Redesigning a minibinder against a RecO domain protein

The starting design was a helical minibinder of 71 residues, modelled with its second and third helices lying against the target. That target was a DNA replication/recombination mediator RecO N-terminal domain-containing protein from unclassified Candidatus Gracilibacteria. All structures and binding outcomes here were predicted by computer, and none was measured.

Target sequence: MSVFKDKAIVLKVDKIAEKDLLYTIFSYDYGKLKVSKKFSKKEKNIDLGYIINFEIITKENVSIHKIKNVKIKSEFNLENKRTFSEINIFLEILSLIYKESVAGIQNKEIFHLVEEINKKENIDKTKLILAKLKAKAIFGILNTENSDLIISKILKFVFHNKITDIFKLKGITSELEEILEKL

Starting binder sequence: MSERERLLRELEEIFPGHLWLRALIRAFIRSGGKIPREEFLRAMRRVIRDHYPSEEEFLMAIAERVYRVFA

This is the structural model for those sequences.
């Protein structure tokens, strides 16, 4: 039995039994893992998109590891009266990470992407669309060729640049945003 | 009491543990119900299927009722 300290993004929350919650997390060190934690009415519940620090207890030949000493380090800010689109696009990013991540394979660029989304006080629909495109680029599923030359330039910029620079992009009109959202 | 008030009370009982569904529904209501029906239901179904799959039938029925009452 080994205990390790780690940090992760919460990707999925299920309830196995009255006292046990099952999570799928994206660990910084170990990639996508399934973990369990005992339910506690006295603690703030962790949820989708939270970045948590925790201790993981590993045992031989188990596919679901127990976690303890869970602390919330960041979360997507819902208190700013987020629009439906902003909430939905953030959840699309988490769903993409869940579906495209290979179990047990780390991806620090994806982890940094979510850290930056949670940090960004003025995150908006345009930035979330660009972040989703960056996630696709990191997973190798972004097509940067487009018949619209301006769209193609934006997609190539997203492909080649880190998220903090992508958040600085200006001049994305409503028409361009609508096209980018569908990609 | 009105149908809106009844539904809001039901939502409070259902959703202490469904942060993201509650957030989407509150954002829809805040918009004045101005999200197209197909867009709203597609987003809700994706979230429910991806994150609450064992409750899909029940939660989708709630989502359709939310749209009917608040759109």
């Amino acid at each position: 039995m080994s205990v390790f300290k780690d940090k992760a993004i919460v990707l999925k929350v299920d309830k196995i039994a009255e006292k046990d919650l099952l999570y799928t997390i994206f660990s910084y060190d170990y990639g996508k893992l399934k973990v369990s934690k005992k339910f506690s009415k006295k603690e703030k519940n962790i949820d989708l998109g939270y970045i948590i620090n925790f201790e993981i207890i590993t045992k031989e030949n188990v596919s679901i590891h127990k976690i303890k000493n869970v602390k919330i380090k960041s979360e997507f800010n819902l208190e700013n009266k987020r629009t439906f689109s902003e909430i939905n696009i953030f959840l699309e990013i988490l769903s993409l990470i869940y579906k495209e991540s290979v179990a047990g394979i780390q991806n620090k660029e994806i982890f940094h992407l979510v850290e930056e989304i949670n940090k960004k006080e003025n995150i908006d629909k345009t930035k979330l669309i660009l972040a989703k495109l960056k996630a696709k680029a990191i997973f190798g599923i972004l097509n940067t060729e487009n018949s619209d030359l301006i769209i193609s330039k934006i997609l190539k910029f997203v492909f080649h640049n880190k998220i903090t620079d992508i958040f600085k992009l200006k001049g994305i009109t409503s028409e361009l945003e609508e096209i980018l959202e569908k990609l | 009491m009105s149908e809106r008030e009844r539904l809001l009370r039901e939502l409070e009982e259902i959703f202490p543990g469904h942060l993201w569904l509650r957030a989407l529904i509150r954002a829809f209501i805040r918009s004045g119900g101005k999200i197209p029906r197909e867009e709203f239901l597609r987003a809700m179904r994706r979230v429910i299927r991806d994150h609450y799959p064992s409750e899909e039938e029940f939660l989708m029925a709630i989502a359709e009722r939310v749209y009917r009452v608040f759109a």

The middle of the interface was hydrophobic. The binder's Trp20 nestled among the target's Leu48, Phe76, Leu78, Ile87, Phe90 and Leu91, while binder residues Leu24, Ala27, Ile35, Phe40 and Ala43 surrounded the target's Phe84. Polar contacts lined the edges, where the binder's Arg30, Arg46, Asp50 and His51 all made hydrogen bonds. Each mutant was built from the best binder so far, the incumbent, and compared with it.

1. Ala27Leu, in the second helix, was predicted to bind far worse than the starting design. The alanine had rested against the target's Thr83 and Phe84, and leucine also reached Arg82. New contacts appeared elsewhere, but the binder's Leu24 lost touch with the target's Asn88 and Leu91. The larger side chain probably disturbed a close fit between the helices.

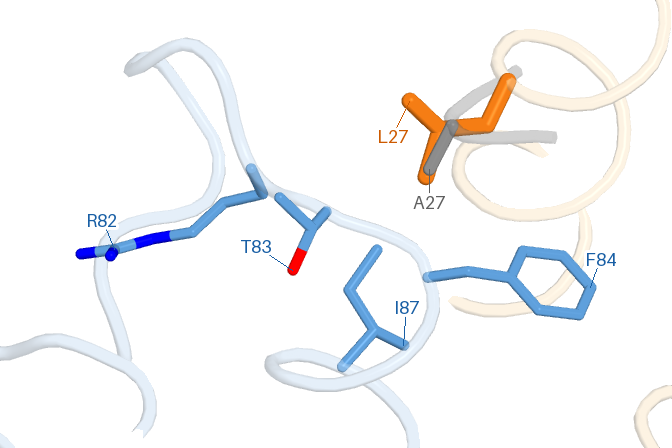
Ala27Leu beside target residues Arg82, Thr83, Phe84 and Ile87, with the old side chain in gray, the new one in orange and the target's residues in blue. In every panel, a dashed line is a polar contact in that particular model; the discussion ignores those that don't recur across predictions.

2. Arg30Tyr, further along the same helix, made predicted binding worse. Arginine had lain against the target's Lys81 and formed a hydrogen bond to the backbone of Arg82. Tyrosine kept only the Lys81 contact, suggesting that its rigid ring could not position a hydrogen bond donor as the flexible arginine had.

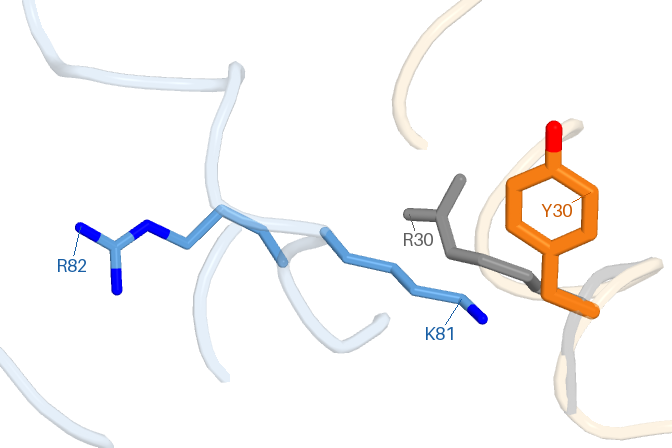
Arg30Tyr with the target's Lys81 and Arg82.

3. With Ala43Leu in the third helix, the design was predicted to bind worse. Leucine retained alanine's contact with the target's Phe84 and extended to Asn88, while the binder's Leu24 came away from the target's Asn88 and Leu91. Extra bulk seemed to gain a contact at a neighbour's expense.

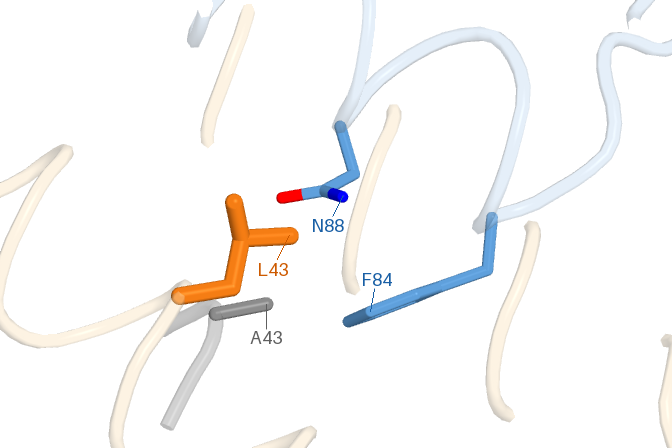
Ala43Leu with the target's Phe84 and Asn88.

4. Ser54Glu, in the loop after the third helix, was predicted to bind better and became the incumbent. Neither serine nor glutamate touched the target consistently. Elsewhere, the binder's Ala43 gained contact with the target's Asn88, while its Val47 left the target's Leu91 and its His51 lost a hydrogen bond to the target's Leu11 backbone. These shifts did not readily explain the improvement.

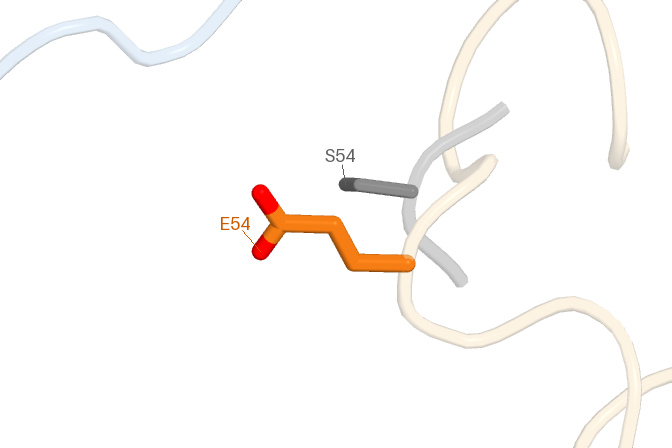
Ser54Glu, with no target residue near enough to be drawn.

5. The loop mutation Ile35Met left predicted binding about the same and was not kept. Methionine leaned on the target's Phe84 as isoleucine had, so either hydrophobic side chain appeared able to cover this part of the ring.

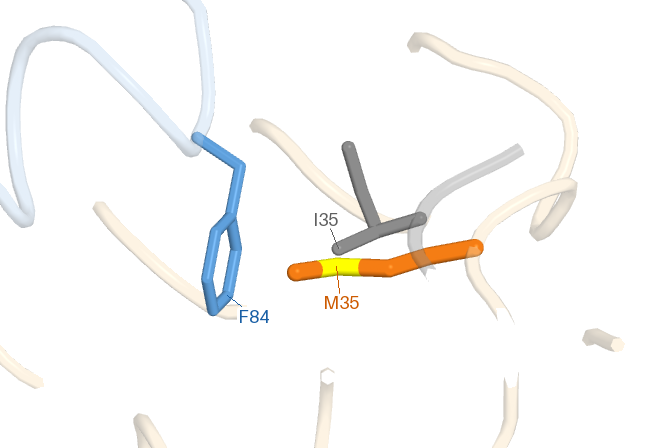
Ile35Met with the target's Phe84.

6. Asp50Asn and His51Asn, made together in the third helix, were predicted to bind about as well as the incumbent, which stayed. In the incumbent, Asp50 only grazed the target's Lys12 and Ser95, whereas Asn50 settled against Lys12 and made a backbone hydrogen bond with Val13. Binder position 51 kept the target's Leu48, traded Lys12 for Val13 and gained a hydrogen bond to Asp47. Contacts lost around the target's Asn88 may have offset these gains.

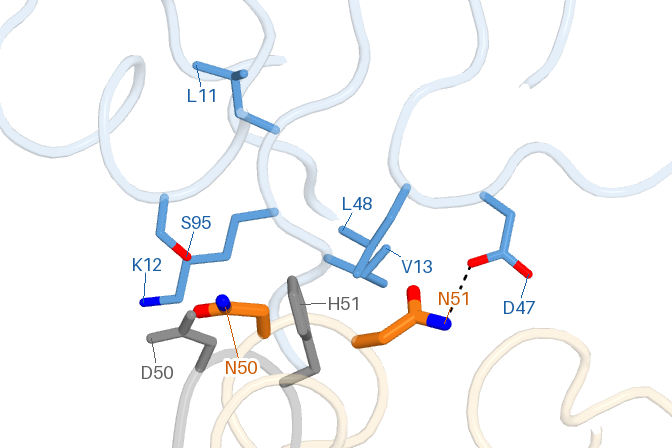
Asp50Asn and His51Asn with the target's Leu11, Lys12, Val13, Asp47, Leu48 and Ser95.

7. A mutant combining Phe40Leu and Arg46Tyr, both in the third helix, was predicted to bind far worse. Leucine still touched the target's Phe84. Tyrosine lay against the target's Leu91 and Ser95, but lacked arginine's hydrogen bonds to Asn88 and its contact with Glu92. Losing those polar interactions was a plausible cause, though the smaller side chain at position 40 could also have contributed.

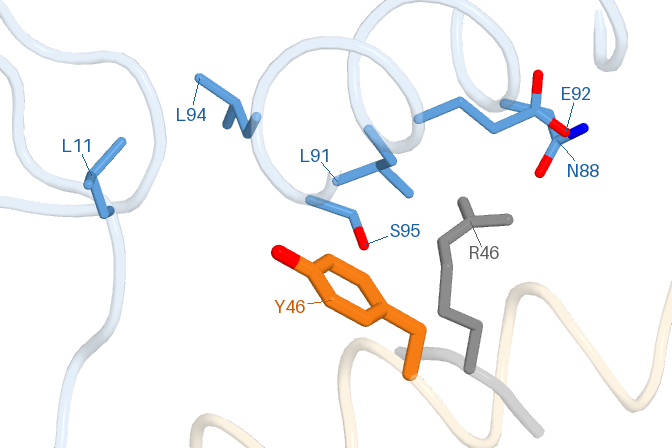
Arg46Tyr with target residues including Asn88, Leu91, Glu92 and Ser95.

8. Pairing Arg30Tyr with Ala43Val made no appreciable difference to predicted binding, and neither was carried forward. Tyrosine gave up arginine's contacts with the target's Lys81 and Arg82 and found no lasting replacement. Valine, only modestly larger than alanine, touched the same target residues, Phe84 and Asn88.

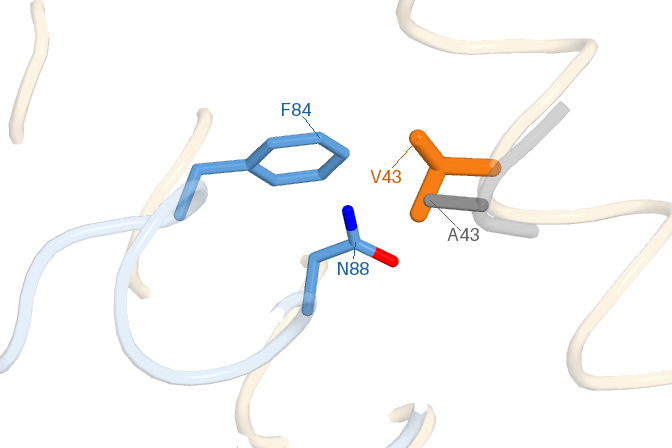
Ala43Val with the target's Phe84 and Asn88.

9. The Arg46Lys mutant was predicted to bind far worse. Lysine preserved the positive charge, yet merely brushed the target's Ser95, losing the hydrogen bonds to Asn88 and the contacts with Leu91 and Glu92. The position apparently needed more than charge: arginine reaches further, and its flat guanidinium group can donate hydrogen bonds across a wider span.

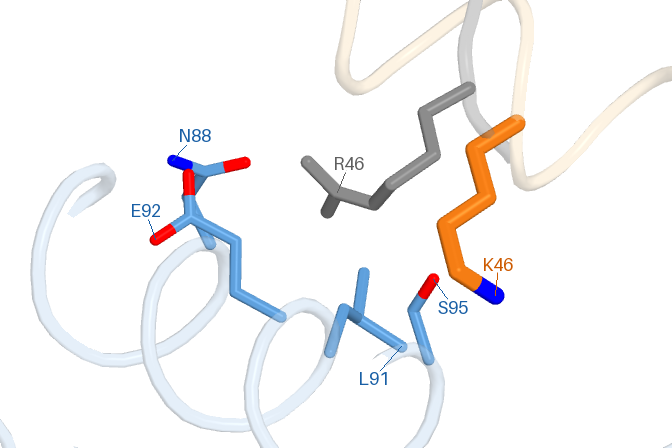
Arg46Lys with the target's Asn88, Leu91, Glu92 and Ser95.

10. After Arg6Glu, a charge reversal in the first helix, predicted binding was essentially unchanged, and the incumbent stood. Neither side chain had a stable contact with the target, consistent with a position outside the interface.

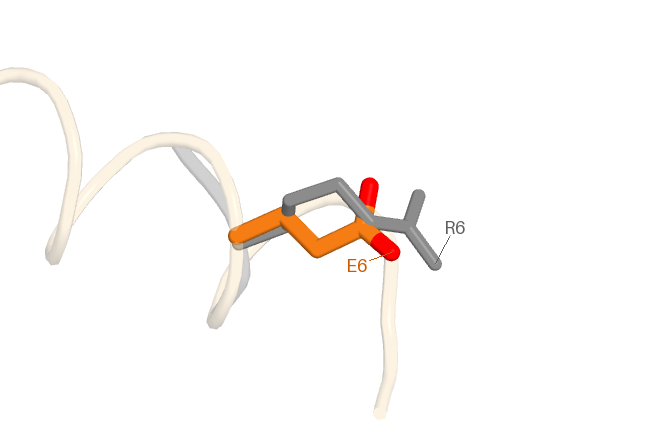
Arg6Glu, with no target residue close enough to appear.

11. Ala43Arg gave a design predicted to bind worse. Arginine kept the contacts with the target's Phe84 and Asn88 and added salt bridges to Glu92 and Glu181. However, the target's Asn88 lost its contact with the binder's Leu24 and its backbone hydrogen bond with the binder's Arg46. As with leucine here, crowding may have cost more than the new interactions supplied.

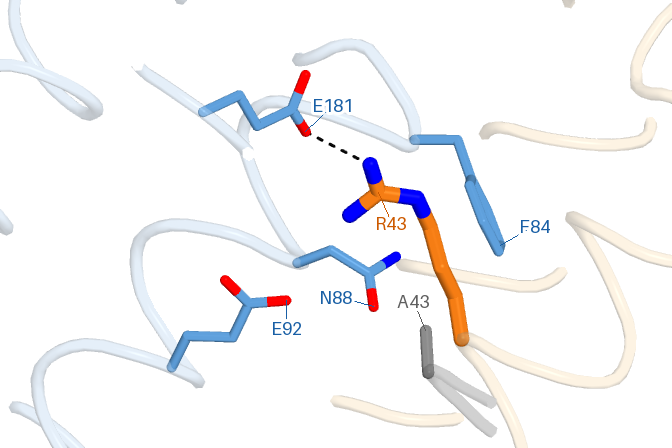
Ala43Arg with the target's Phe84, Asn88, Glu92 and Glu181.

12. Phe28Tyr in the second helix and His51Leu in the third together worsened predicted binding. Tyrosine kept an aromatic ring against the target's Phe84. Leucine held on to the target's Leu48 but lost histidine's contact with Lys12. A purely hydrophobic residue may have suited that partly polar edge poorly, or the added hydroxyl may have suited the Phe84 patch poorly; this mutant could not separate the two.

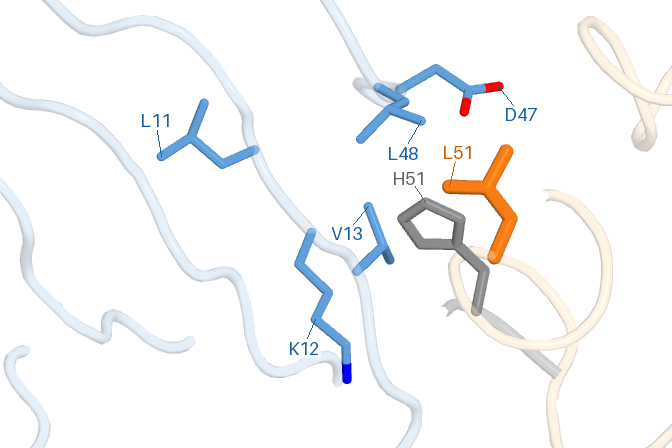
His51Leu with the target's Leu11, Lys12, Val13, Asp47 and Leu48.

13. Arg30Tyr, now made alone on the Ser54Glu incumbent, was again predicted to bind worse. Both the contact with the target's Lys81 and the hydrogen bond to its Arg82 backbone disappeared. Because the same mutation had been neutral alongside Ala43Val, the valine may have compensated in that pair, although it was never tried alone.

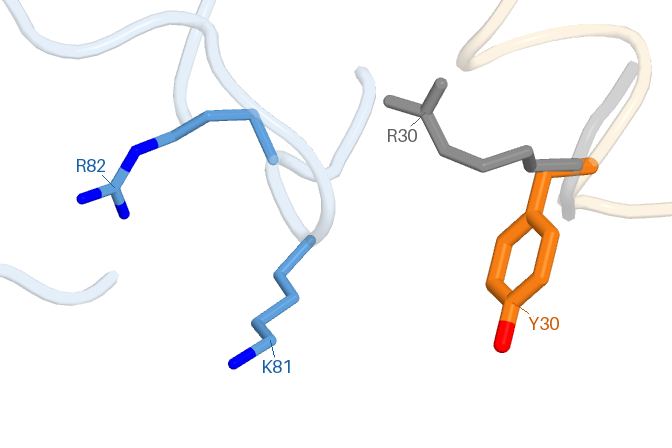
Arg30Tyr beside the target's Lys81 and Arg82.

14. Predicted binding became far worse with Leu24Ala, in the second helix. Leucine had spanned the target's Phe84, Ile87 and Asn88, whereas alanine reached only Phe84. Trimming the side chain to a methyl group probably left a gap in the hydrophobic centre of the interface.

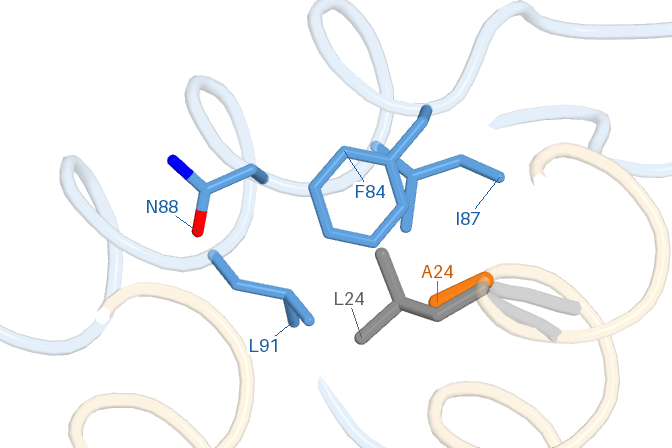
Leu24Ala with the target's Phe84, Ile87, Asn88 and Leu91.

15. The mutant carrying Trp20Tyr in the second helix and Pro53Ser in the loop after the third was predicted to bind better, and it became the incumbent. Tyrosine occupied much the same pocket as tryptophan, giving up the target's Ile87 but adding Gly49 and a hydrogen bond to the Phe76 backbone. Serine formed a hydrogen bond to the target's Lys12, where proline had made no persistent contact. The backbones of the binder's His18 and Leu19 also bonded to the target's Asp47. These polar links plausibly helped, but neither mutation could be credited separately.

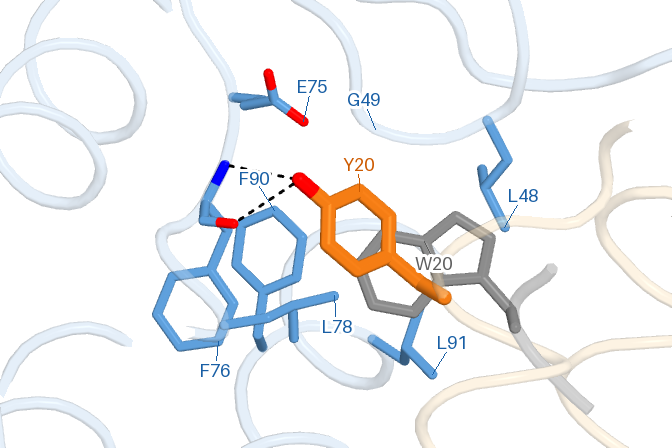
Trp20Tyr with the target's Leu48, Gly49, Glu75, Phe76, Leu78, Phe90 and Leu91.

16. Asp50Trp was predicted to bind worse than the new incumbent. In that design, the aspartate made a hydrogen bond to the target's Ser95 and a salt bridge to Lys99. Tryptophan lay against both residues without either bond, and the binder's Tyr20 switched its hydrogen bond from the target's Phe76 backbone to that of Leu48. A large ring seemed a poor substitute for a complementary charge.

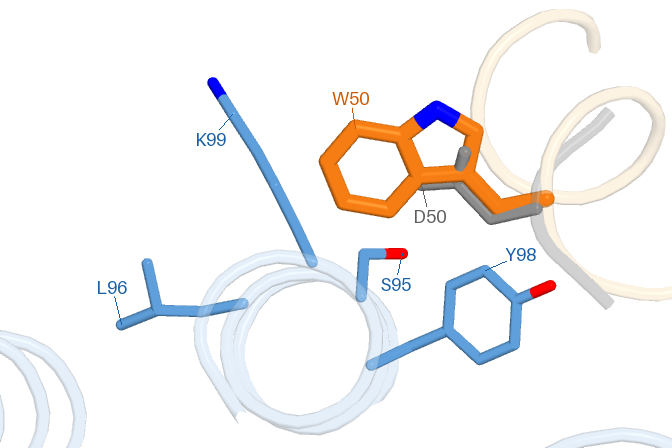
Asp50Trp with the target's Ser95, Leu96, Tyr98 and Lys99.

17. Met44Leu, in the third helix, was level with the incumbent in predicted binding and was not adopted. Leucine reached the target's Phe84, which methionine had not reliably touched in the incumbent. The ring was already well surrounded, so further contact may have had little to add.

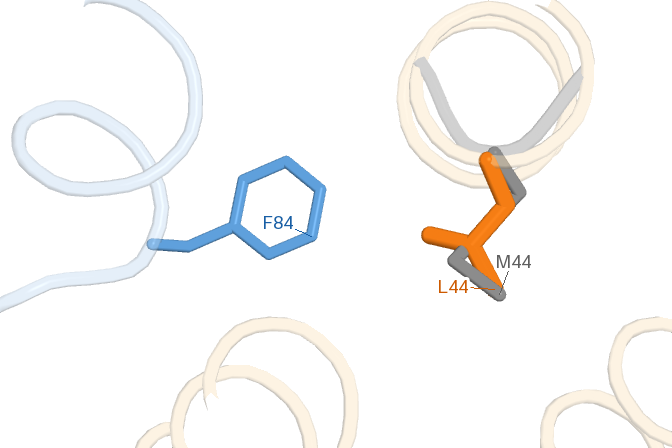
Met44Leu with the target's Phe84.

The best design overall was mutant 15, which carried Trp20Tyr, Pro53Ser and Ser54Glu. It was predicted to bind far better than the starting design, and its interface was modelled with confidence.

Final binder sequence: MSERERLLRELEEIFPGHLYLRALIRAFIRSGGKIPREEFLRAMRRVIRDHYSEEEEFLMAIAERVYRVFA

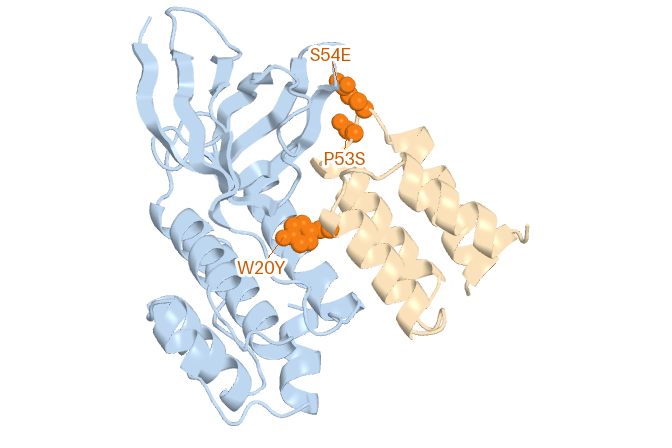
The final complex, with the target in pale blue, the binder in pale orange and the side chains that differ from the start as orange spheres.

Against this target, the predictions favored a closely fitted hydrophobic centre. Binder position 24 needed the reach of leucine toward the target's Phe84, Ile87 and Asn88, with the binder's Phe28, Phe40 and either isoleucine or methionine at 35 helping to enclose Phe84. Positions 27 and 43 were best kept small: alanine at 27, and alanine or possibly valine at 43. An aromatic ring at position 20 filled the pocket lined by the target's Leu48, Phe76, Leu78, Phe90 and Leu91. The preferred combination put tyrosine there and serine at 53, with glutamate at 54, which in the final model touched the target's Asp14.

Around that centre, the predictions favored well-placed polar groups: arginine at binder position 46 for the target's Asn88 and Glu92, and arginine at 30 for the target's Arg82 backbone. Aspartate at 50, facing the target's Ser95 and Lys99, and histidine at 51 completed the edge, although a pair of asparagines had done about as well in an earlier incumbent. The changes to avoid were large side chains at 27, 43 or 50, a shortened one at 24, and replacement of either arginine, even by lysine at 46. Added contacts, salt bridges included, were no guarantee of better predicted binding.